# Recognition of a DUF6894 protein by an antibody Fv

The target was a DUF6894 domain-containing protein from an unclassified Mesorhizobium.

Target sequence: MPRYFFDFHNDGEESTDDEGSEWESQQDAIDEAVRALVEITRELLPGTQQKELALRVFDDARGPVATATIRFEVTT

Starting Fv, with heavy (H:) and light (L:) chains each numbered sequentially: VH: EVQLQQSGAELVRPGALVKLSCKASGFSNNLYQEHWVKQRPEQGLEWIGWISMYSGKIIYDPRFRGKASITADTSSNTAYLQLSSLTSEDAAVYYCATRGLISGRSAIYWGQGTTLTVSA VL: DIQMTQSPSSLFASLGGKVTITCKASQDISDYLAWFQHKPGKGPRLLIHYASTLQPGIPSRFSGSGSGRDYSFSISNLEPEDIATYYCLQFDSPFTFGGGTKLEIK

Backbone model:
Amino acid sequence: MPRYFFDFHNDGEESTDDEGSEWESQQDAIDEAVRALVEITRELLPGTQQKELALRVFDDARGPVATATIRFEVTT
Amino acid sequence: EVQLQQSGAELVRPGALVKLSCKASGFSNNLYQEHWVKQRPEQGLEWIGWISMYSGKIIYDPRFRGKASITADTSSNTAYLQLSSLTSEDAAVYYCATRGLISGRSAIYWGQGTTLTVSA
Amino acid sequence: DIQMTQSPSSLFASLGGKVTITCKASQDISDYLAWFQHKPGKGPRLLIHYASTLQPGIPSRFSGSGSGRDYSFSISNLEPEDIATYYCLQFDSPFTFGGGTKLEIK
């Protein structure tokens, strides 16, 4: 199975995925990035006034595949 | 591969305090939750609580508030369960489990368990 | 709090036979369900993740199915090493275990 890497972005801080994981297709890896990002957001909220979270997906050659992004802001 | 190594068996007296540990290896980042689970002899599994290794958020089952305290050292990927005011009801096997937030085919890994014996 | 009702609490079966265990959740858990094998003196072993995904190294005679609130787990071609207690776990919010099913083989 192809291997994909998921780098996490939190308000400018980056966390690199050195291990990766195997997915049957590129779309399956993208879908996981979306699912994971939603769950991470659920863990962090409520309790913050603004946040930018992203998962950047790369293939096994570290070629960019997709970026899933959630931006959230409370405006008063 | 994710592996969890729990601290060794404990023999303690009633009223004492004990701190159990669970070290995770194989995670490339801290995007996982660490859970503690209790099993008394010949009984089912009881969830104690979890800590986010990323955010530090902690949630307890109400039955364990005041009994259990969960902490973590994220720099060493180690989580801790402290149990206070020990009684015979606390004698059990305690498991740690991790749930990865970005998981391939396996999202939940278990430690080997730590046996806690409480004796007079 | 999500309650998990696991049935039956115990089973007797023959070598080479098939057994089925069910878990019912008190609300929709969107396939956030796992099946574990637990043997005395060992840590639990994940068999099935996300209701139906067989874990690496687990024999294909283990299977899981279901959705929503109703989930099933089956073992076919029973072998002596399958003597264990089996649990379902919902991991949608936070962790809730079924009561367990003790499997004995005769």

All structures and binding outcomes here were computed, and no affinity measurement supports them.

## The acidic loop and the helix face

The first step was the swap H:S28Q, in CDR-H1. The serine had hydrogen-bonded to target D17 and rested against E19 (residues without a prefix are the target's). The change was predicted to be affinity-neutral. Glutamine kept the D17 bond and lost the E19 contact, so in this pose a longer polar side chain seemed an adequate substitute.

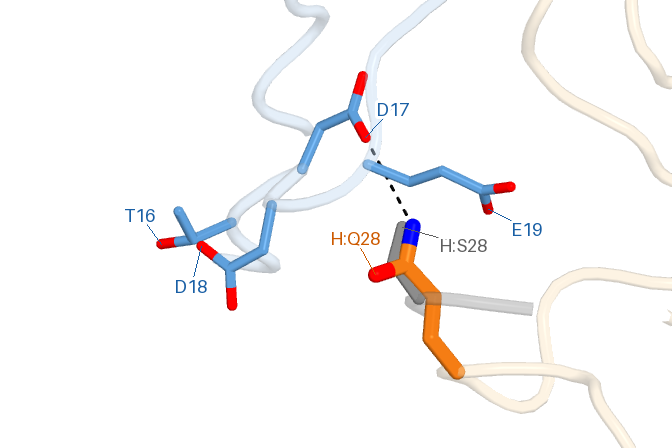
H:S28Q beside target T16 to E19, with the old side chain gray, the new one orange and target residues blue. Throughout, dashed lines are the polar contacts of just the one model drawn; the discussion ignores those that don't recur across predictions.

H:R99T replaced a CDR-H3 arginine that formed a salt bridge with E39 while lying near the like-charged R35. Predicted binding trailed that of the baseline, the best design so far. Threonine made no lasting contact, and the pose shifted. The salt bridge had probably been worth more than any repulsion from R35 cost.

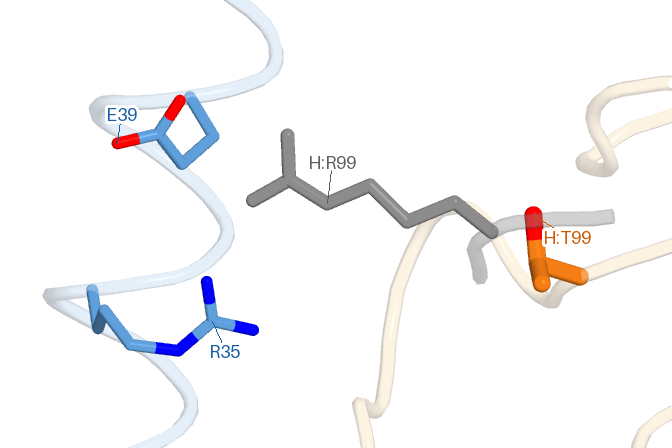
H:R99T with target R35 and E39.

L:S93N altered a CDR-L3 serine that had no persistent contact with the target. The swap presumably left binding on par with the baseline. Asparagine only grazed R42, apparently too peripheral a contact to matter.

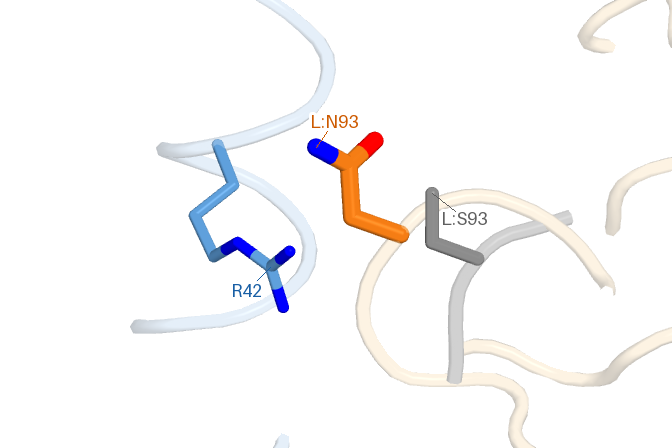
L:S93N with target R42.

## CDR-H2 and the surroundings of target E43

H:S52K/R105N changed a serine that hydrogen-bonded to E43 and an arginine that brushed M1 and E22. The pair was computed to reduce affinity. Lysine lay against E43 without forming a salt bridge, and asparagine made no regular contact. Losing the serine's bond may have hurt, as may removing a positive charge near an acidic surface, but the two effects could not be separated.

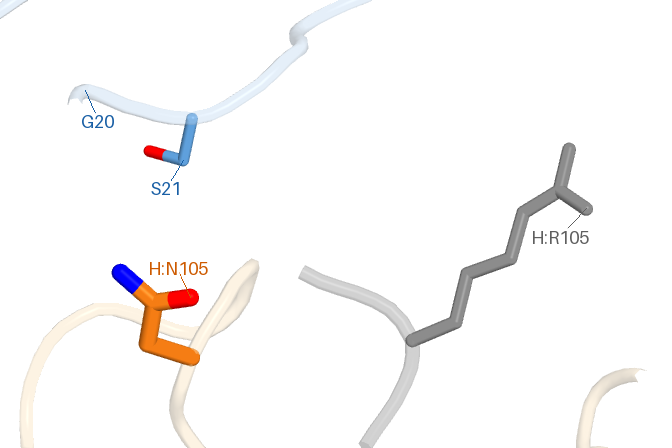
H:R105N near target G20 and S21, with the old binder laid onto the new pose.

In H:S55A/L101V, the serine had hydrogen-bonded to E43, while the leucine had touched E39 and I40 and bonded to R35 through its own backbone. Modelled binding resembled that of the baseline. Alanine exchanged the polar bond for contact with L44, and valine kept the R35 and I40 interactions but lost E39. Small gains and losses may have cancelled.

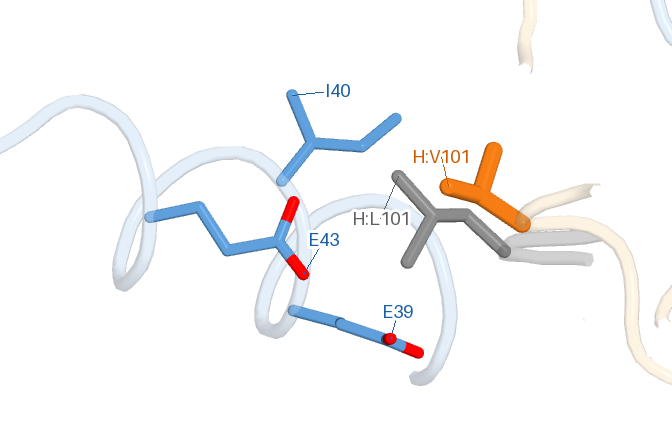
H:L101V with target E39, I40 and E43.

H:N30G/K57R replaced an asparagine with no stable contact and a lysine that skimmed E43. It presumably made the binder superior to the baseline, and both swaps were carried forward. Glycine made no lasting contact and arginine only brushed R42 and E43, but H:S28 gained hydrogen bonds to E19 and the T16 backbone. Glycine's conformational freedom may have let CDR-H1 settle against the target, although neither swap was tested alone.

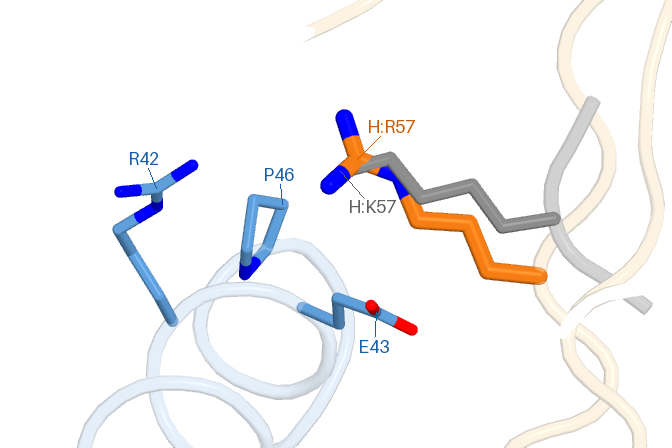
H:K57R with target R42, E43 and P46.

H:Q33N shortened a CDR-H1 glutamine that had no consistent target partner. This was an affinity-reducing change in the prediction. Asparagine gained a hydrogen bond to E43, but the backbone pairing of H:N29 with T16 disappeared, as did contact between H:R105 and E19. The new bond apparently did not repay these losses elsewhere.

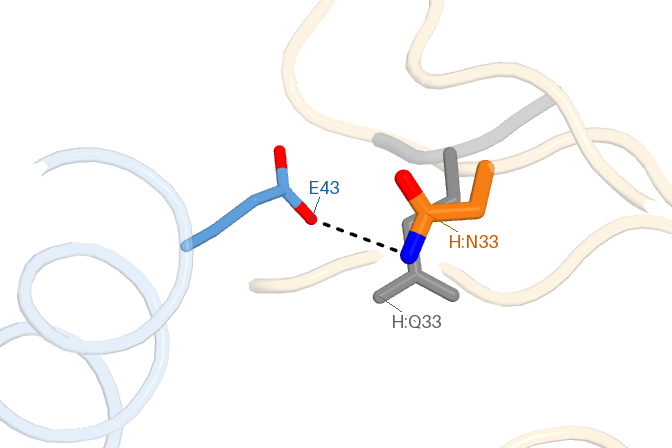
H:Q33N with target E43.

## The heavy-chain loops across the target's acidic surface

H:S28D replaced a serine that by now nestled against D18 and hydrogen-bonded to E19 and the backbones of T16 and D18. Predicted binding fell far behind the baseline. Aspartate lost those bonds and brought its negative charge close to D18, and neighbouring H:N29 lost its hold on F6, T16 and D17. A carboxylate cannot donate hydrogen bonds as a hydroxyl does, and this acidic loop probably repelled it.

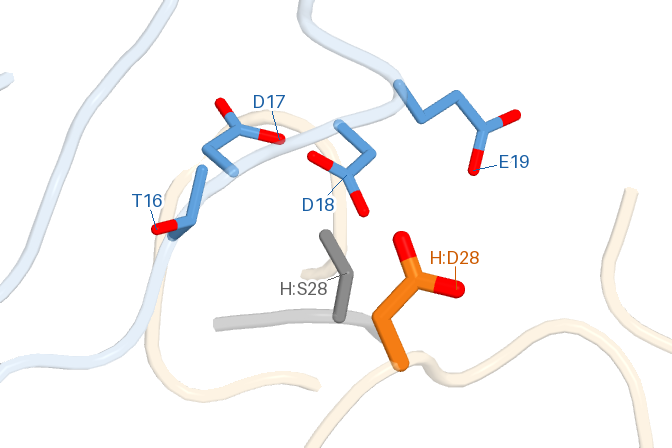
H:S28D with target T16, D17, D18 and E19.

H:F27L changed a phenylalanine that only glanced off E19. The swap presumably made the binder much inferior to the baseline. Leucine touched E19 just as lightly, but H:S28 lost part of its network with T16, D18 and E19. The ring may therefore have supported the shape of CDR-H1 and positioned the serine next to it.

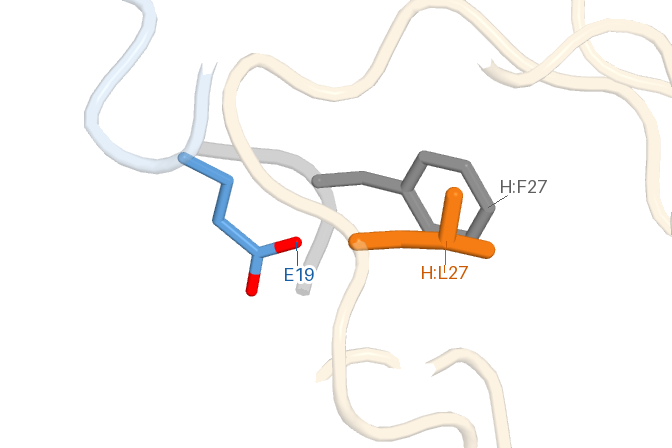
H:F27L with target E19.

H:S55I replaced a serine that, in this baseline, rested against L44. It was predicted to enhance affinity and was retained. Isoleucine contacted both E43 and L44, while H:R57 gained a hydrogen bond to the E43 backbone. The larger, branched hydrocarbon likely covered the nonpolar part of the helix more fully than serine had.

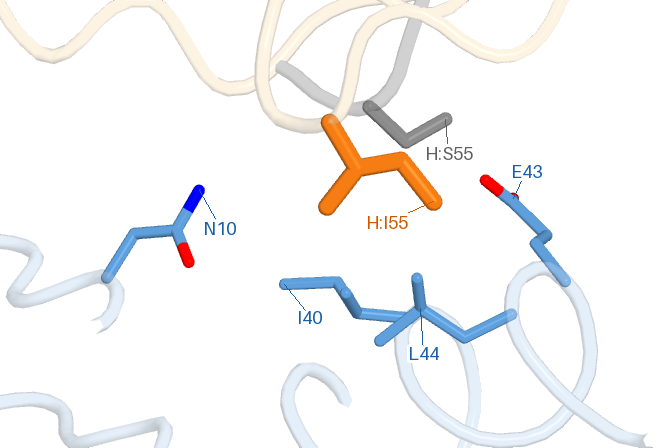
H:S55I with target N10, I40, E43 and L44.

H:S28G removed the side chain of the serine bonded to T16, D18 and E19. Computed binding lagged far behind that of the new baseline. Glycine made only faint contact along T16 to E19. Since no charge had been introduced, the result suggested that the serine's own interactions mattered, though added loop flexibility could have contributed.

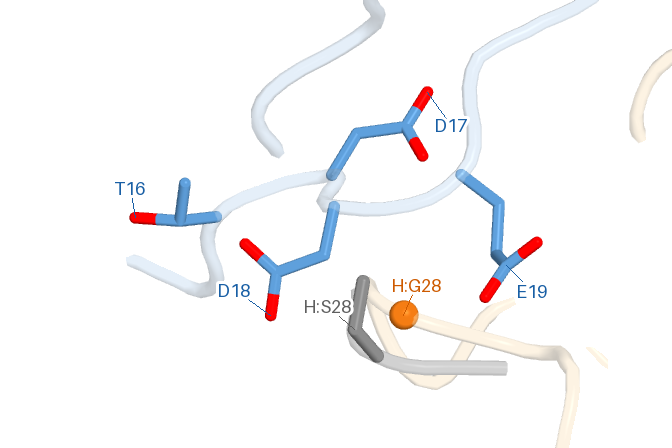
H:S28G with target T16, D17, D18 and E19.

H:S103D changed a CDR-H3 serine that hydrogen-bonded to E32 through both its backbone and its side chain. The variant was expected to be a far weaker binder than the baseline. Aspartate lost E32 and lay against W23, while the distant H:S28 lost bonds to T16 and E19. Repulsion between carboxylates plausibly displaced CDR-H3 and disturbed the wider fit.

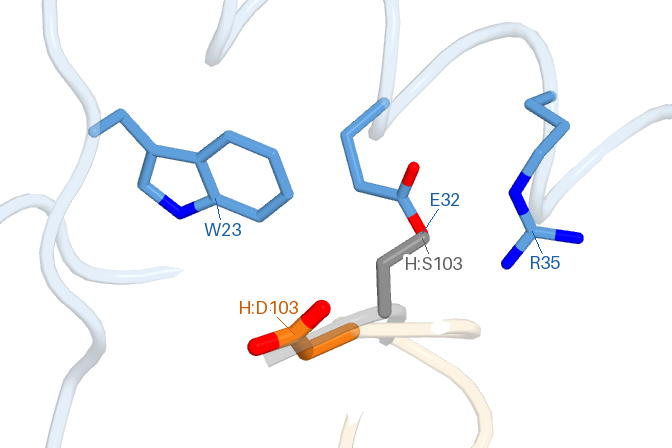
H:S103D with target W23, E32 and R35.

H:S28T/S52G altered the serine bonded to T16, D18 and E19, along with another that now only grazed E43. The combination lowered predicted affinity. Threonine preserved the T16 and D18 interactions but not those with E19. Glycine had no regular partner, and H:I55 lost contact with E43. Threonine's extra methyl group may have fitted poorly, or glycine may have loosened CDR-H2.

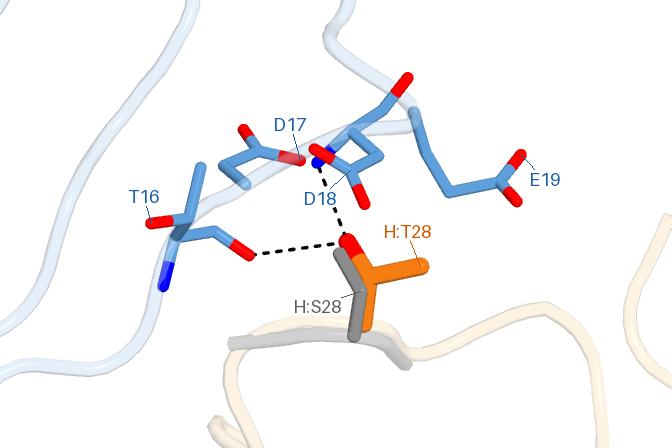
H:S28T with target T16, D17, D18 and E19.

## The flank of CDR-H2 and the tip of CDR-H3

H:I58T replaced an isoleucine that did not engage the target. Modelled binding was similar to that of the baseline. Threonine also stayed clear, and no contacts changed elsewhere, as might be expected for a position outside the interface.

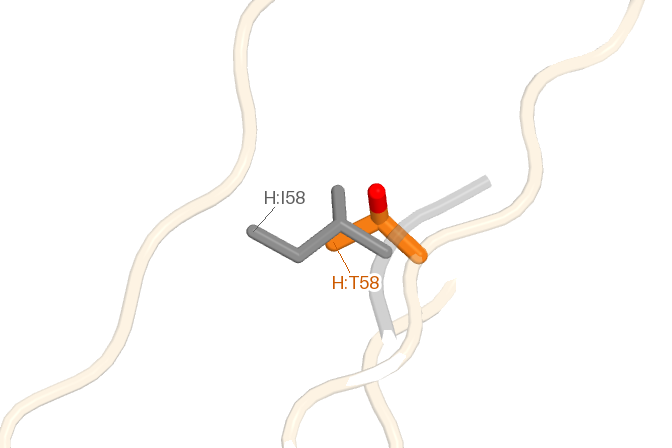
H:I58T, with no target residue close enough to be drawn.

H:I55S/S103D changed the isoleucine lying against E43 and L44 and the serine bonded to E32. It presumably left the binder greatly inferior to the baseline. The Fv adopted a different pose, with the new serine disengaged and aspartate against S15. H:S103D alone had caused a large predicted loss, so it could have accounted for this one, and the cost of reverting H:I55 remained unclear.

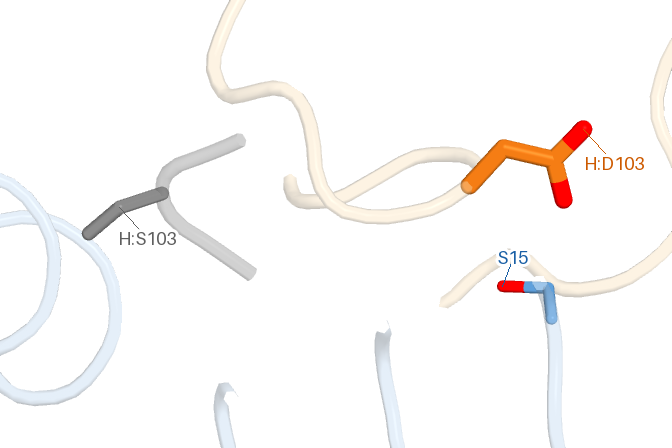
H:S103D near target S15, with the old binder laid onto the new pose.

H:R57S replaced an arginine that leaned on E43 and hydrogen-bonded to its backbone. The change was predicted to be affinity-enhancing and joined the baseline. Serine kept the backbone bond, and H:L101 gained contact with A36 and E39, although H:Q33 lost a bond to E43. Positive charge was apparently unnecessary here, and the smaller residue may have allowed a closer seat on the helix.

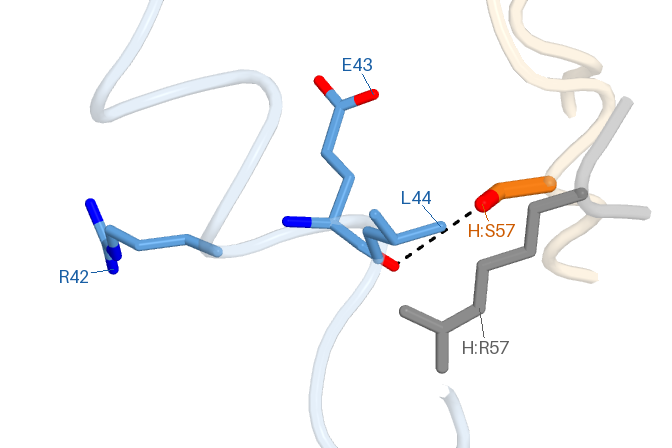
H:R57S with target R42, E43 and L44.

## The patch around target F6 and F8

In H:Y54V/I102N, the tyrosine had contacted F8, I40 and E43 and hydrogen-bonded to E43, while the isoleucine had lain against F6 and E32. Predicted binding trailed the baseline by a wide margin. Valine retained only F8, asparagine merely brushed its neighbours, and H:I55 lost I40 and E43. Both swaps probably reduced cover of the hydrophobic patch, but their shares were unresolved.

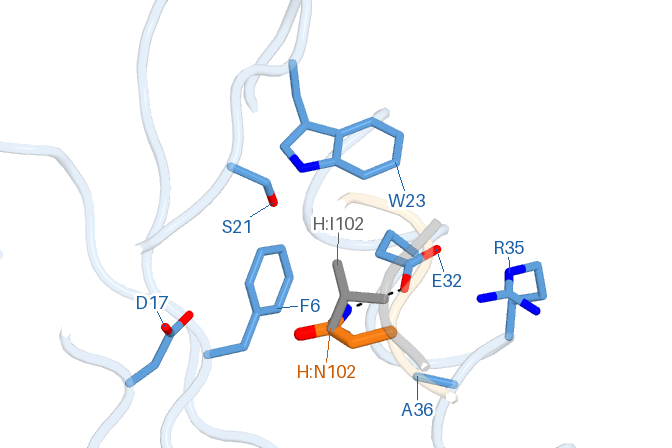
H:I102N with target F6, D17, S21, W23, E32, R35 and A36.

H:L31P/W50Y changed a leucine resting on F8 and a tryptophan resting on E43. The pair presumably made the binder far poorer than the baseline. Proline still touched F8 and tyrosine even added a hydrogen bond to E43, but H:S28 lost its interactions with T16 and D18. Proline's constrained backbone may have distorted CDR-H1, though a contribution from H:W50Y could not be excluded.

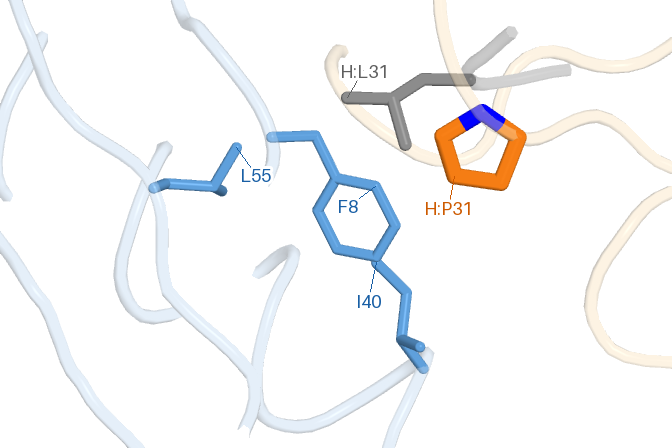
H:L31P with target F8, I40 and L55.

## What the target wants from a binder

The best design carried H:N30G/S55I/K57S, with position 57 having passed through arginine. It was predicted to bind far better than the starting Fv, and its interface was modelled with confidence.

Final sequences: VH: EVQLQQSGAELVRPGALVKLSCKASGFSNGLYQEHWVKQRPEQGLEWIGWISMYIGSIIYDPRFRGKASITADTSSNTAYLQLSSLTSEDAAVYYCATRGLISGRSAIYWGQGTTLTVSA VL: DIQMTQSPSSLFASLGGKVTITCKASQDISDYLAWFQHKPGKGPRLLIHYASTLQPGIPSRFSGSGSGRDYSFSISNLEPEDIATYYCLQFDSPFTFGGGTKLEIK

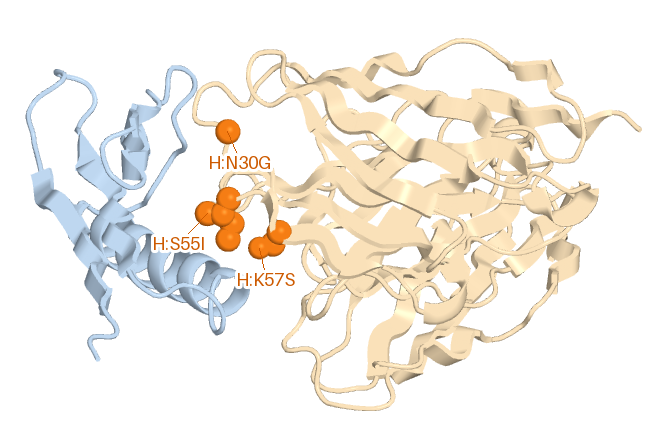
The final complex, with the target pale blue, the binder pale orange and side chains that differ from the start as orange spheres.

The predictions favored small, neutral hydrogen-bond donors against the acidic surface: H:S28 at the T16 to E19 loop, and H:S103 at E32. H:N29 paired with the target backbone, and H:F27 and perhaps H:G30 seemed to support this arrangement indirectly. H:R99 supplied a useful salt bridge to E39, whereas serine was preferred to arginine at H:57, beside the E43 backbone.

Nonpolar and aromatic side chains carried the rest of the modelled interface. H:L31, H:Y54 and H:I102 covered the F6 and F8 patch, while H:W50, H:I55 and H:L101 lay along the helix from A36 to L44. Of these, only H:I55 was supported by a single swap.

The predictions argued against aspartate at H:28 or H:103, glycine at H:28, and loss of H:R99 or the H:F27 ring. They also disfavored changes that added a hydrogen bond to E43 while loosening the grip of CDR-H1 on the acidic loop.